Designing a minibinder against an archaeal heptose bisphosphate phosphatase

A lone tryptophan sits in a loop at this site on the target, an archaeal D,D-heptose 1,7-bisphosphate phosphatase. Nearby lie a short strand and a helix rich in leucine and alanine. The structures here are computer models, so every effect on binding is a prediction rather than a measurement.

Target sequence: MEWGGEIAFLDRDGVLNIGSEDYINGVSELHIYPESGQSVAKIRRAGFRVCIVTNQSPVGRGLWGHQVLASVNSALQKGLLMQDSDAHLDLILYSPYAPWEGAWSRKGRPGMLQAGRQLFDAAKEGGGVEHFDYGPDYTARDEGRSFMVGDRRADDEAGVAHGVRTFRCDGRIGLVDVLSRVLDDSDTGDY

Starting binder, 65 residues: MKSYEITLKVKGDSTHLAVINLDLSPEDIVKFLKKMVRAEFILPGDEVDLEEILSDDNVTVREVD

In silico complex, binder last:
Amino acid sequence: MEWGGEIAFLDRDGVLNIGSEDYINGVSELHIYPESGQSVAKIRRAGFRVCIVTNQSPVGRGLWGHQVLASVNSALQKGLLMQDSDAHLDLILYSPYAPWEGAWSRKGRPGMLQAGRQLFDAAKEGGGVEHFDYGPDYTARDEGRSFMVGDRRADDEAGVAHGVRTFRCDGRIGLVDVLSRVLDDSDTGDY
Amino acid sequence: MKSYEITLKVKGDSTHLAVINLDLSPEDIVKFLKKMVRAEFILPGDEVDLEEILSDDNVTVREVD
């Protein structure tokens, strides 16, 4: 059996790259932590598929468009692979909505995690996406040892709401801060 | 596998999957995104023509290397 169904849900900013109070507005502002690629690769080699879930309200605020975001995410994937050739991101989901729009996809809510789970399952089963389950009435699926890592309260809330092991990392060093814990079968997370 | 950037534009806002390295057709991904957007924009008590809002004219699919 190739993939067992377990997903590593990762925030982007403060986890894979240095975050900014003024947003990451282009490739020149993207600074990947030295250990991010190795960390992603170890998580993938441990059997997880990797799903980025990131709030990107600058899109909904009208500061820049989806093309800027796509260029930053492309540079992130390339930079991770330069650090470790196994550091593939399997899915990148983002919520473009501003905080006042109340979107279900915006973390602290679990919308992107619900979407990620269903997209991975659909890909594995070779089926279509006829089954759709999104919102507060979502029926939990078997997440096994799946987990969420973020550096902010909204990430913790999204992970807990989705019912996965949830870890807060130090936003100064990112994912490596909790790497040994997410790979430990006995660690149930911070919550 | 092929990667796709998919954008769905809805009245000044849009939902977008930046990169997908999954064994799913772009058609299936677009169907899923439309369902997500529908769930975000349903207004209680109002009649909204979501079919117009979610038309294929508002969808962009770009293959990404």

The binder lays its second strand beside the target strand at Leu91 to Tyr94, then runs through a loop into a helix that reaches target Trp104. Each candidate is made from, and compared with, the current lead, initially this starting design. All substitutions are in the binder.

Candidate 1. What happens with p.Leu22Tyr in the loop and p.Glu40Leu in the helix? Prediction: binding is far weaker, and the starting design remains the lead. Binder Leu22 normally rests against target Leu91, Leu119 and Phe120, while Glu40 hydrogen-bonds to target Tyr134, Ser105 and the backbone of Trp104 and Ser105. The candidate has no reliable bound arrangement. Leucine cannot make those side-chain bonds and tyrosine may crowd the nonpolar patch, but the effects cannot be separated.

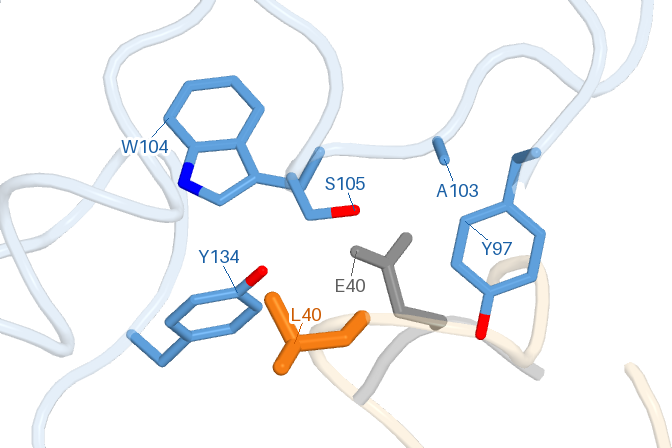
The p.Glu40Leu variant is laid onto the earlier pose near target Trp104, Ser105 and Tyr134, with the old side chain gray, the new one orange and target residues blue. Here and below, any dashes link polar atoms that lie close in one sampled model; the text counts only contacts that most of the models share.

Candidate 2. How does p.Val19Thr, in the second strand, fare? Prediction: it ranks higher and becomes the current lead. Both residues lie against target Ile92 and share a backbone hydrogen bond with it. Threonine keeps valine's branched, strand-friendly shape and adds a hydroxyl, but the unchanged contacts do not explain the gain.

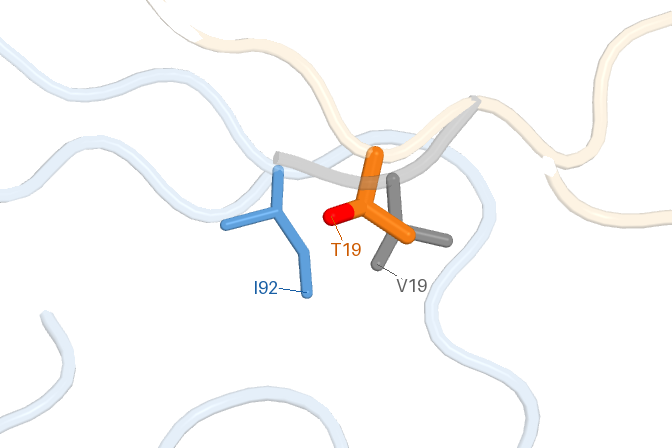
The p.Val19Thr substitution is shown beside target Ile92.

Candidate 3. What do p.His16Gln and p.Ala18Met do to the same strand? Prediction: the rank is about the same, so the lead stays. Binder position 16 moves its hydrogen bond and packing from target Tyr97 to Tyr94. Met18 gains packing and a backbone bond with target Ile92, which alanine only grazes. However, binder Thr15 leaves target His66 and binder Ile20 leaves target Leu91, so gains and losses may cancel.

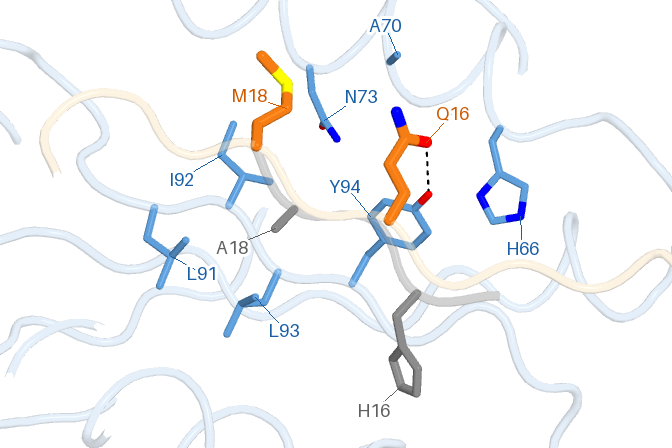
The p.His16Gln and p.Ala18Met substitutions are shown along target Leu91 to Tyr94.

Candidate 4. Where do p.Ala39Gly and p.Leu43Tyr, both in the helix, leave the design? Prediction: the modelled interface deteriorates, and neither is kept. Binder Ala39 sits against target Phe132 and Tyr134, whereas glycine merely brushes Tyr134. Tyr43 reaches target Pro136, where leucine has no steady partner, but binder Lys35 loses its bonds to the backbone of target Val129 and Glu130, and binder Thr15 leaves target His66. Glycine removes a methyl group and tends to loosen helices, which may contribute.

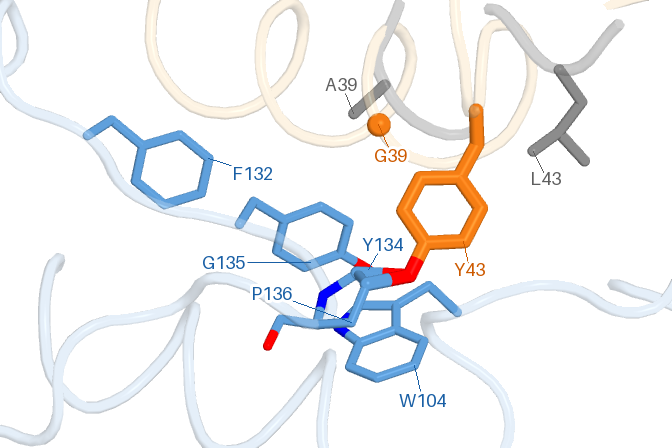
The p.Ala39Gly and p.Leu43Tyr substitutions are shown near target Phe132, Tyr134 and Pro136.

Candidate 5. What follows from p.Asp23Lys in the loop together with p.Glu40Leu? Prediction: the candidate ranks far lower and is dropped. Binder Asp23 hardly meets target Ala123, while Glu40 anchors the helix to the target's Trp104 loop. Again the model finds no dependable placement. Leu40 is shared with candidate 1, making the lost glutamate the likelier cause, though neither candidate isolates it.

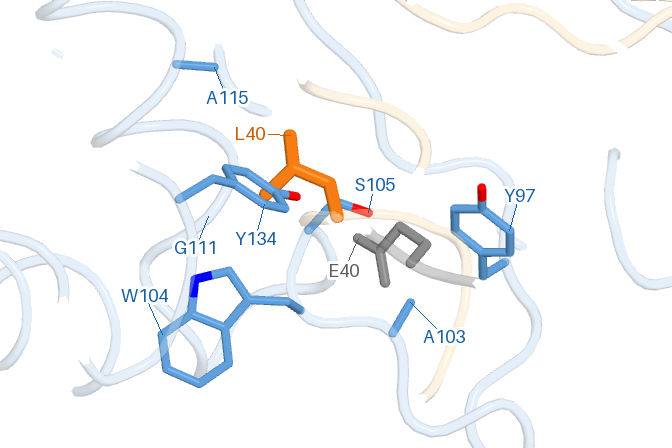
The p.Glu40Leu variant is overlaid on the earlier pose beside target Tyr97, Trp104, Ser105 and Tyr134.

Candidate 6. How does the strand reversion p.Thr19Val combine with p.Met36Tyr in the helix? Prediction: binding is essentially unchanged, and the lead keeps Thr19 and Met36. Tyr36 covers the same target residues as methionine, Ala115, Phe132 and Tyr134, suggesting room for a ring. Val19 here lacks the backbone bond to target Ile92. Binder Leu43 gains target Tyr134 and Gly135, and binder Leu22 gains target Ala123, perhaps offsetting the release of target Val129 and Glu130.

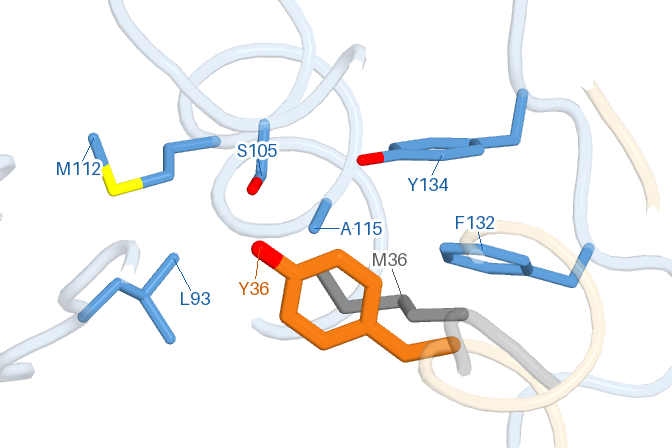
The p.Met36Tyr substitution is shown among target Ala115, Phe132 and Tyr134.

Candidate 7. What about p.Leu22Arg in the loop with p.Asp28Trp in the helix? Prediction: binding is weaker, so both are set aside. Trp28 extends aspartate's contact with target Val129 to Leu119 and Ala122, and bonds to the backbone of target Gly127. Arg22, however, gives up leucine's hold on target Leu91, Leu119 and Phe120, and binder Lys31 loses its salt bridge to target Glu130. A charge probably suits that greasy patch poorly, although tryptophan may share the cost.

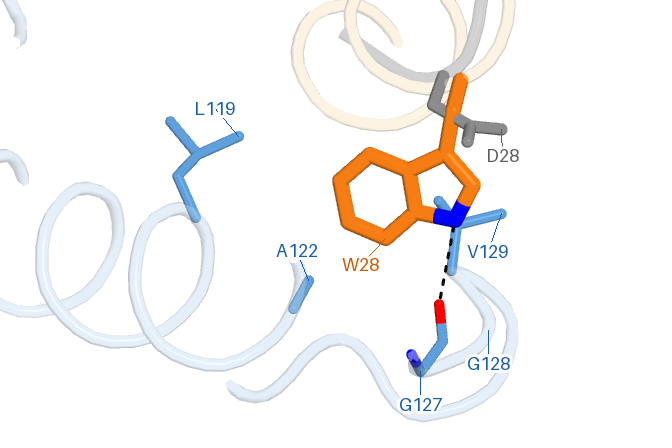
The p.Asp28Trp substitution is shown near target Leu119, Ala122, Gly127 and Val129.

Candidate 8. Does one added hydroxyl, p.Phe32Tyr in the helix, matter? Prediction: the candidate ranks lower, and phenylalanine stays. Binder Phe32 nestles among target Ala115, Gln118, Leu119, Val129 and Phe132. Tyrosine retains these except Gln118 and finds no hydrogen bond, while distant contacts around target His66 shift. The likely lesson is that a largely nonpolar pocket offers a hydroxyl nothing in return for shedding water.

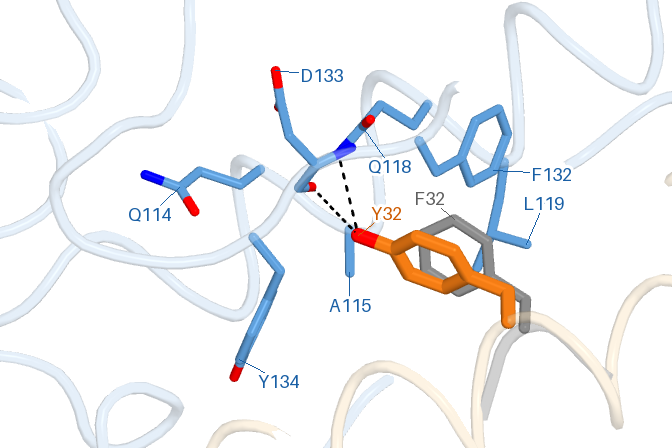
The p.Phe32Tyr substitution is shown among target Ala115, Gln118, Leu119 and Phe132.

Candidate 9. What is the effect of p.Asp23Ala in the loop? Prediction: the modelled interface holds level, and the lead is retained. Either side chain only skims target Ala123, so the negative charge seems to contribute little here.

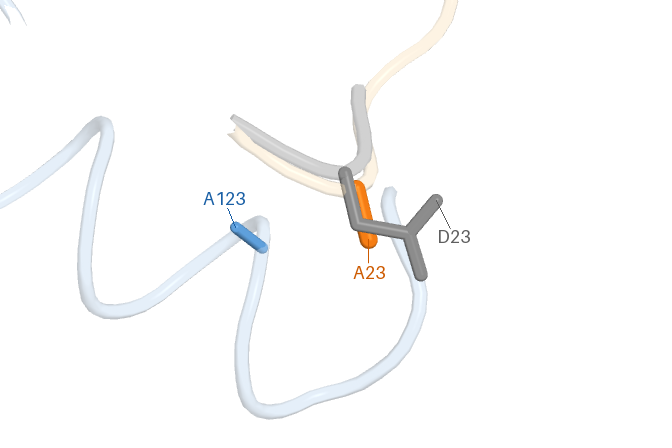
The p.Asp23Ala substitution is shown next to target Ala123.

Candidate 10. How does the first strand respond to p.Thr7Val? Prediction: the rank hardly moves, and Thr7 stays. Both residues lean on target His66. They are nearly the same shape, so this contact appears not to need the hydroxyl.

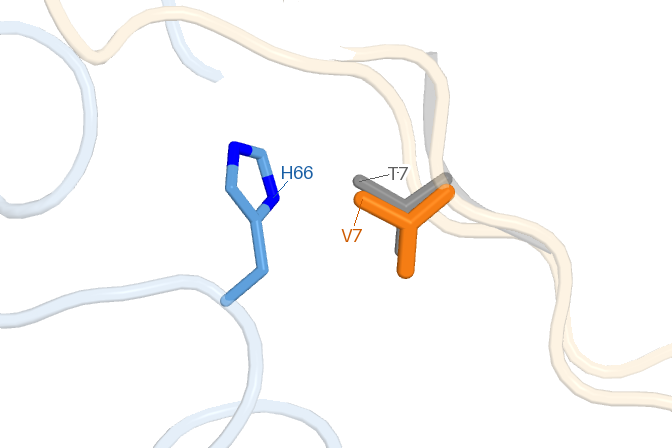
The p.Thr7Val substitution is shown against target His66.

Candidate 11. What comes of p.Asp13Glu in the second strand plus p.Leu24Gln in the loop? Prediction: the modelled interface deteriorates sharply, and the lead is unchanged. Binder Asp13 is only marginally in touch with target Val59 and His66, but Leu24 fits against target Leu119, Ala122 and Ala123. The candidate settles into no trustworthy pose. Putting a polar amide on that nonpolar helix face is the more plausible cause, though it is not tested alone.

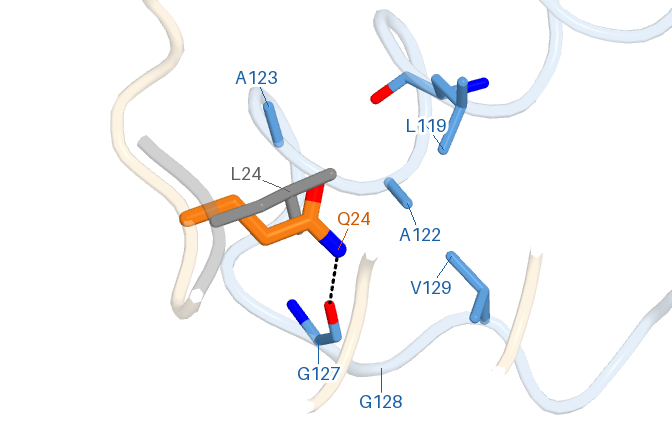
The p.Leu24Gln substitution is shown near target Leu119, Ala122 and Ala123.

Candidate 12. How do p.Thr15Gln in the second strand and p.Pro44Arg in the helix perform? Prediction: binding is stronger, and both enter the current lead. Gln15 trades threonine's hydrogen bond to target His66 for glancing contact with target Tyr94 and Pro96. Proline has no steady partner, whereas Arg44 lies along target Tyr97, Gly102 and Ala103, forming a salt bridge and a backbone bond with target Glu101. That charge pairing could outweigh the loosening of binder Leu22 from target Leu91 and of binder Glu40 from the target Ser105 side chain, but neither substitution is isolated.

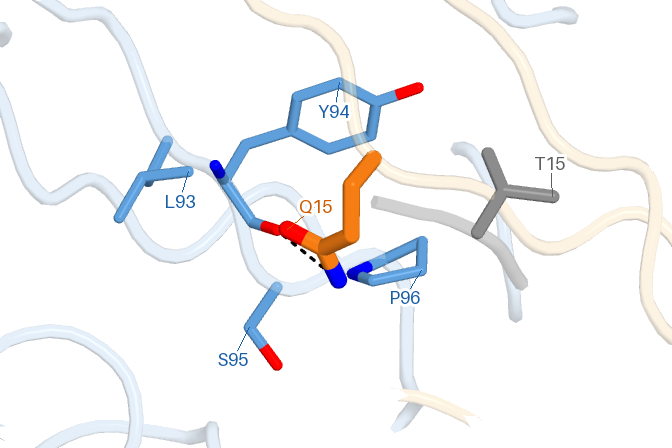
The p.Thr15Gln substitution is shown near target Leu93 to Pro96, with the old binder laid onto the new pose.

Candidate 13. What does a charge reversal in the helix, p.Glu40Arg, do? Prediction: binding is far weaker, so Glu40 stays. Glutamate bonds to target Tyr134 and the backbone of Trp104 and Ser105, and with arginine no convincing complex emerges. This single substitution shows that position 40 matters in the model. Backbone NH groups probably call for a compact acceptor, and arginine is a long donor.

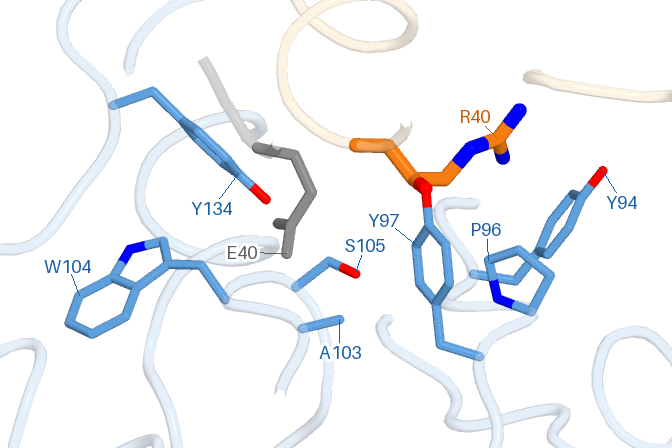
The p.Glu40Arg substitution is shown near target Tyr97, Trp104, Ser105 and Tyr134.

Candidate 14. How does the helix take p.Glu40Gln with p.Arg44Tyr? Prediction: this pair ranks lower and is not carried forward. Gln40 keeps the bond to the target Trp104 backbone but loses those to Ser105 and Tyr134, consistent with an amide only partly replacing a carboxylate. Tyr44 turns to target Trp104 and Arg109, giving up the salt bridge with target Glu101. Either loss could account for the drop.

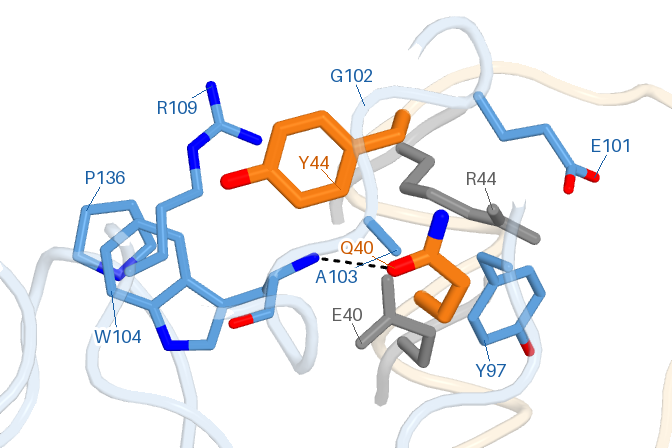
The p.Glu40Gln and p.Arg44Tyr substitutions are shown near target Tyr97, Glu101, Trp104 and Arg109.

Candidate 15. What do p.Asp13Ser and p.Ala18Val bring to the second strand? Prediction: the modelled interface improves, and this becomes the current lead. Ser13 just grazes target Gly60, where aspartate has no lasting contact. Position 18 shifts from target Ile92 to Leu93, and binder Leu22 regains target Leu91. Valine favors strands and may seat this one better, though serine could also contribute.

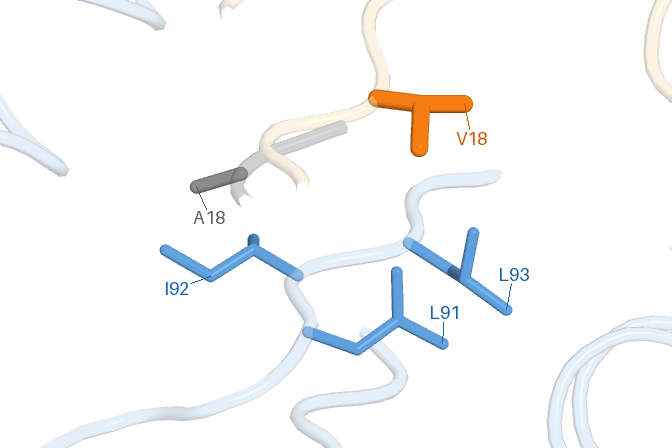
The p.Ala18Val substitution is shown beside target Leu91, Ile92 and Leu93, with the old binder laid onto the new pose.

Candidate 15 is the best design overall. It carries p.Asp13Ser, p.Thr15Gln, p.Ala18Val, p.Val19Thr and p.Pro44Arg, and ranks far higher than the start. In its confidently modelled interface, binder Gln15 hydrogen-bonds to target His66.

Final binder: MKSYEITLKVKGSSQHLVTINLDLSPEDIVKFLKKMVRAEFILRGDEVDLEEILSDDNVTVREVD

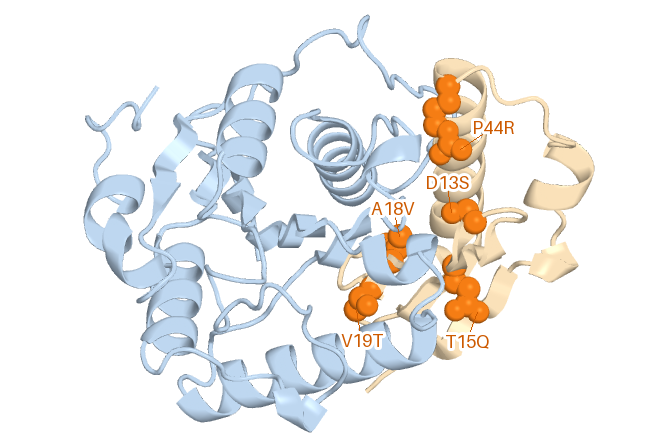
The whole final complex is shown with the target pale blue, the binder pale orange and side chains that differ from the start as orange spheres.

What does this target want? The predictions favor a binder strand paired with target Ile92, with branched Val18 and Thr19 along it. They favor leucines at binder positions 22 and 24 against the nonpolar face around target Leu119, and phenylalanine at 32 between target Ala115 and Phe132. Further along the helix, they favor Ala39 against target Tyr134, glutamate at 40 for the Trp104 loop backbone, and arginine at 44 beside target Glu101. Binder positions 7, 23 and 36 appear to tolerate the changes Val, Ala and Tyr, respectively, without a gain.

The clearest things to avoid, on these predictions, are reversing the charge at binder position 40 and adding a hydroxyl at 32. Evidence from paired substitutions also argues against leucine or glutamine at 40, polar or bulky replacements at 22 and 24, and glycine at 39.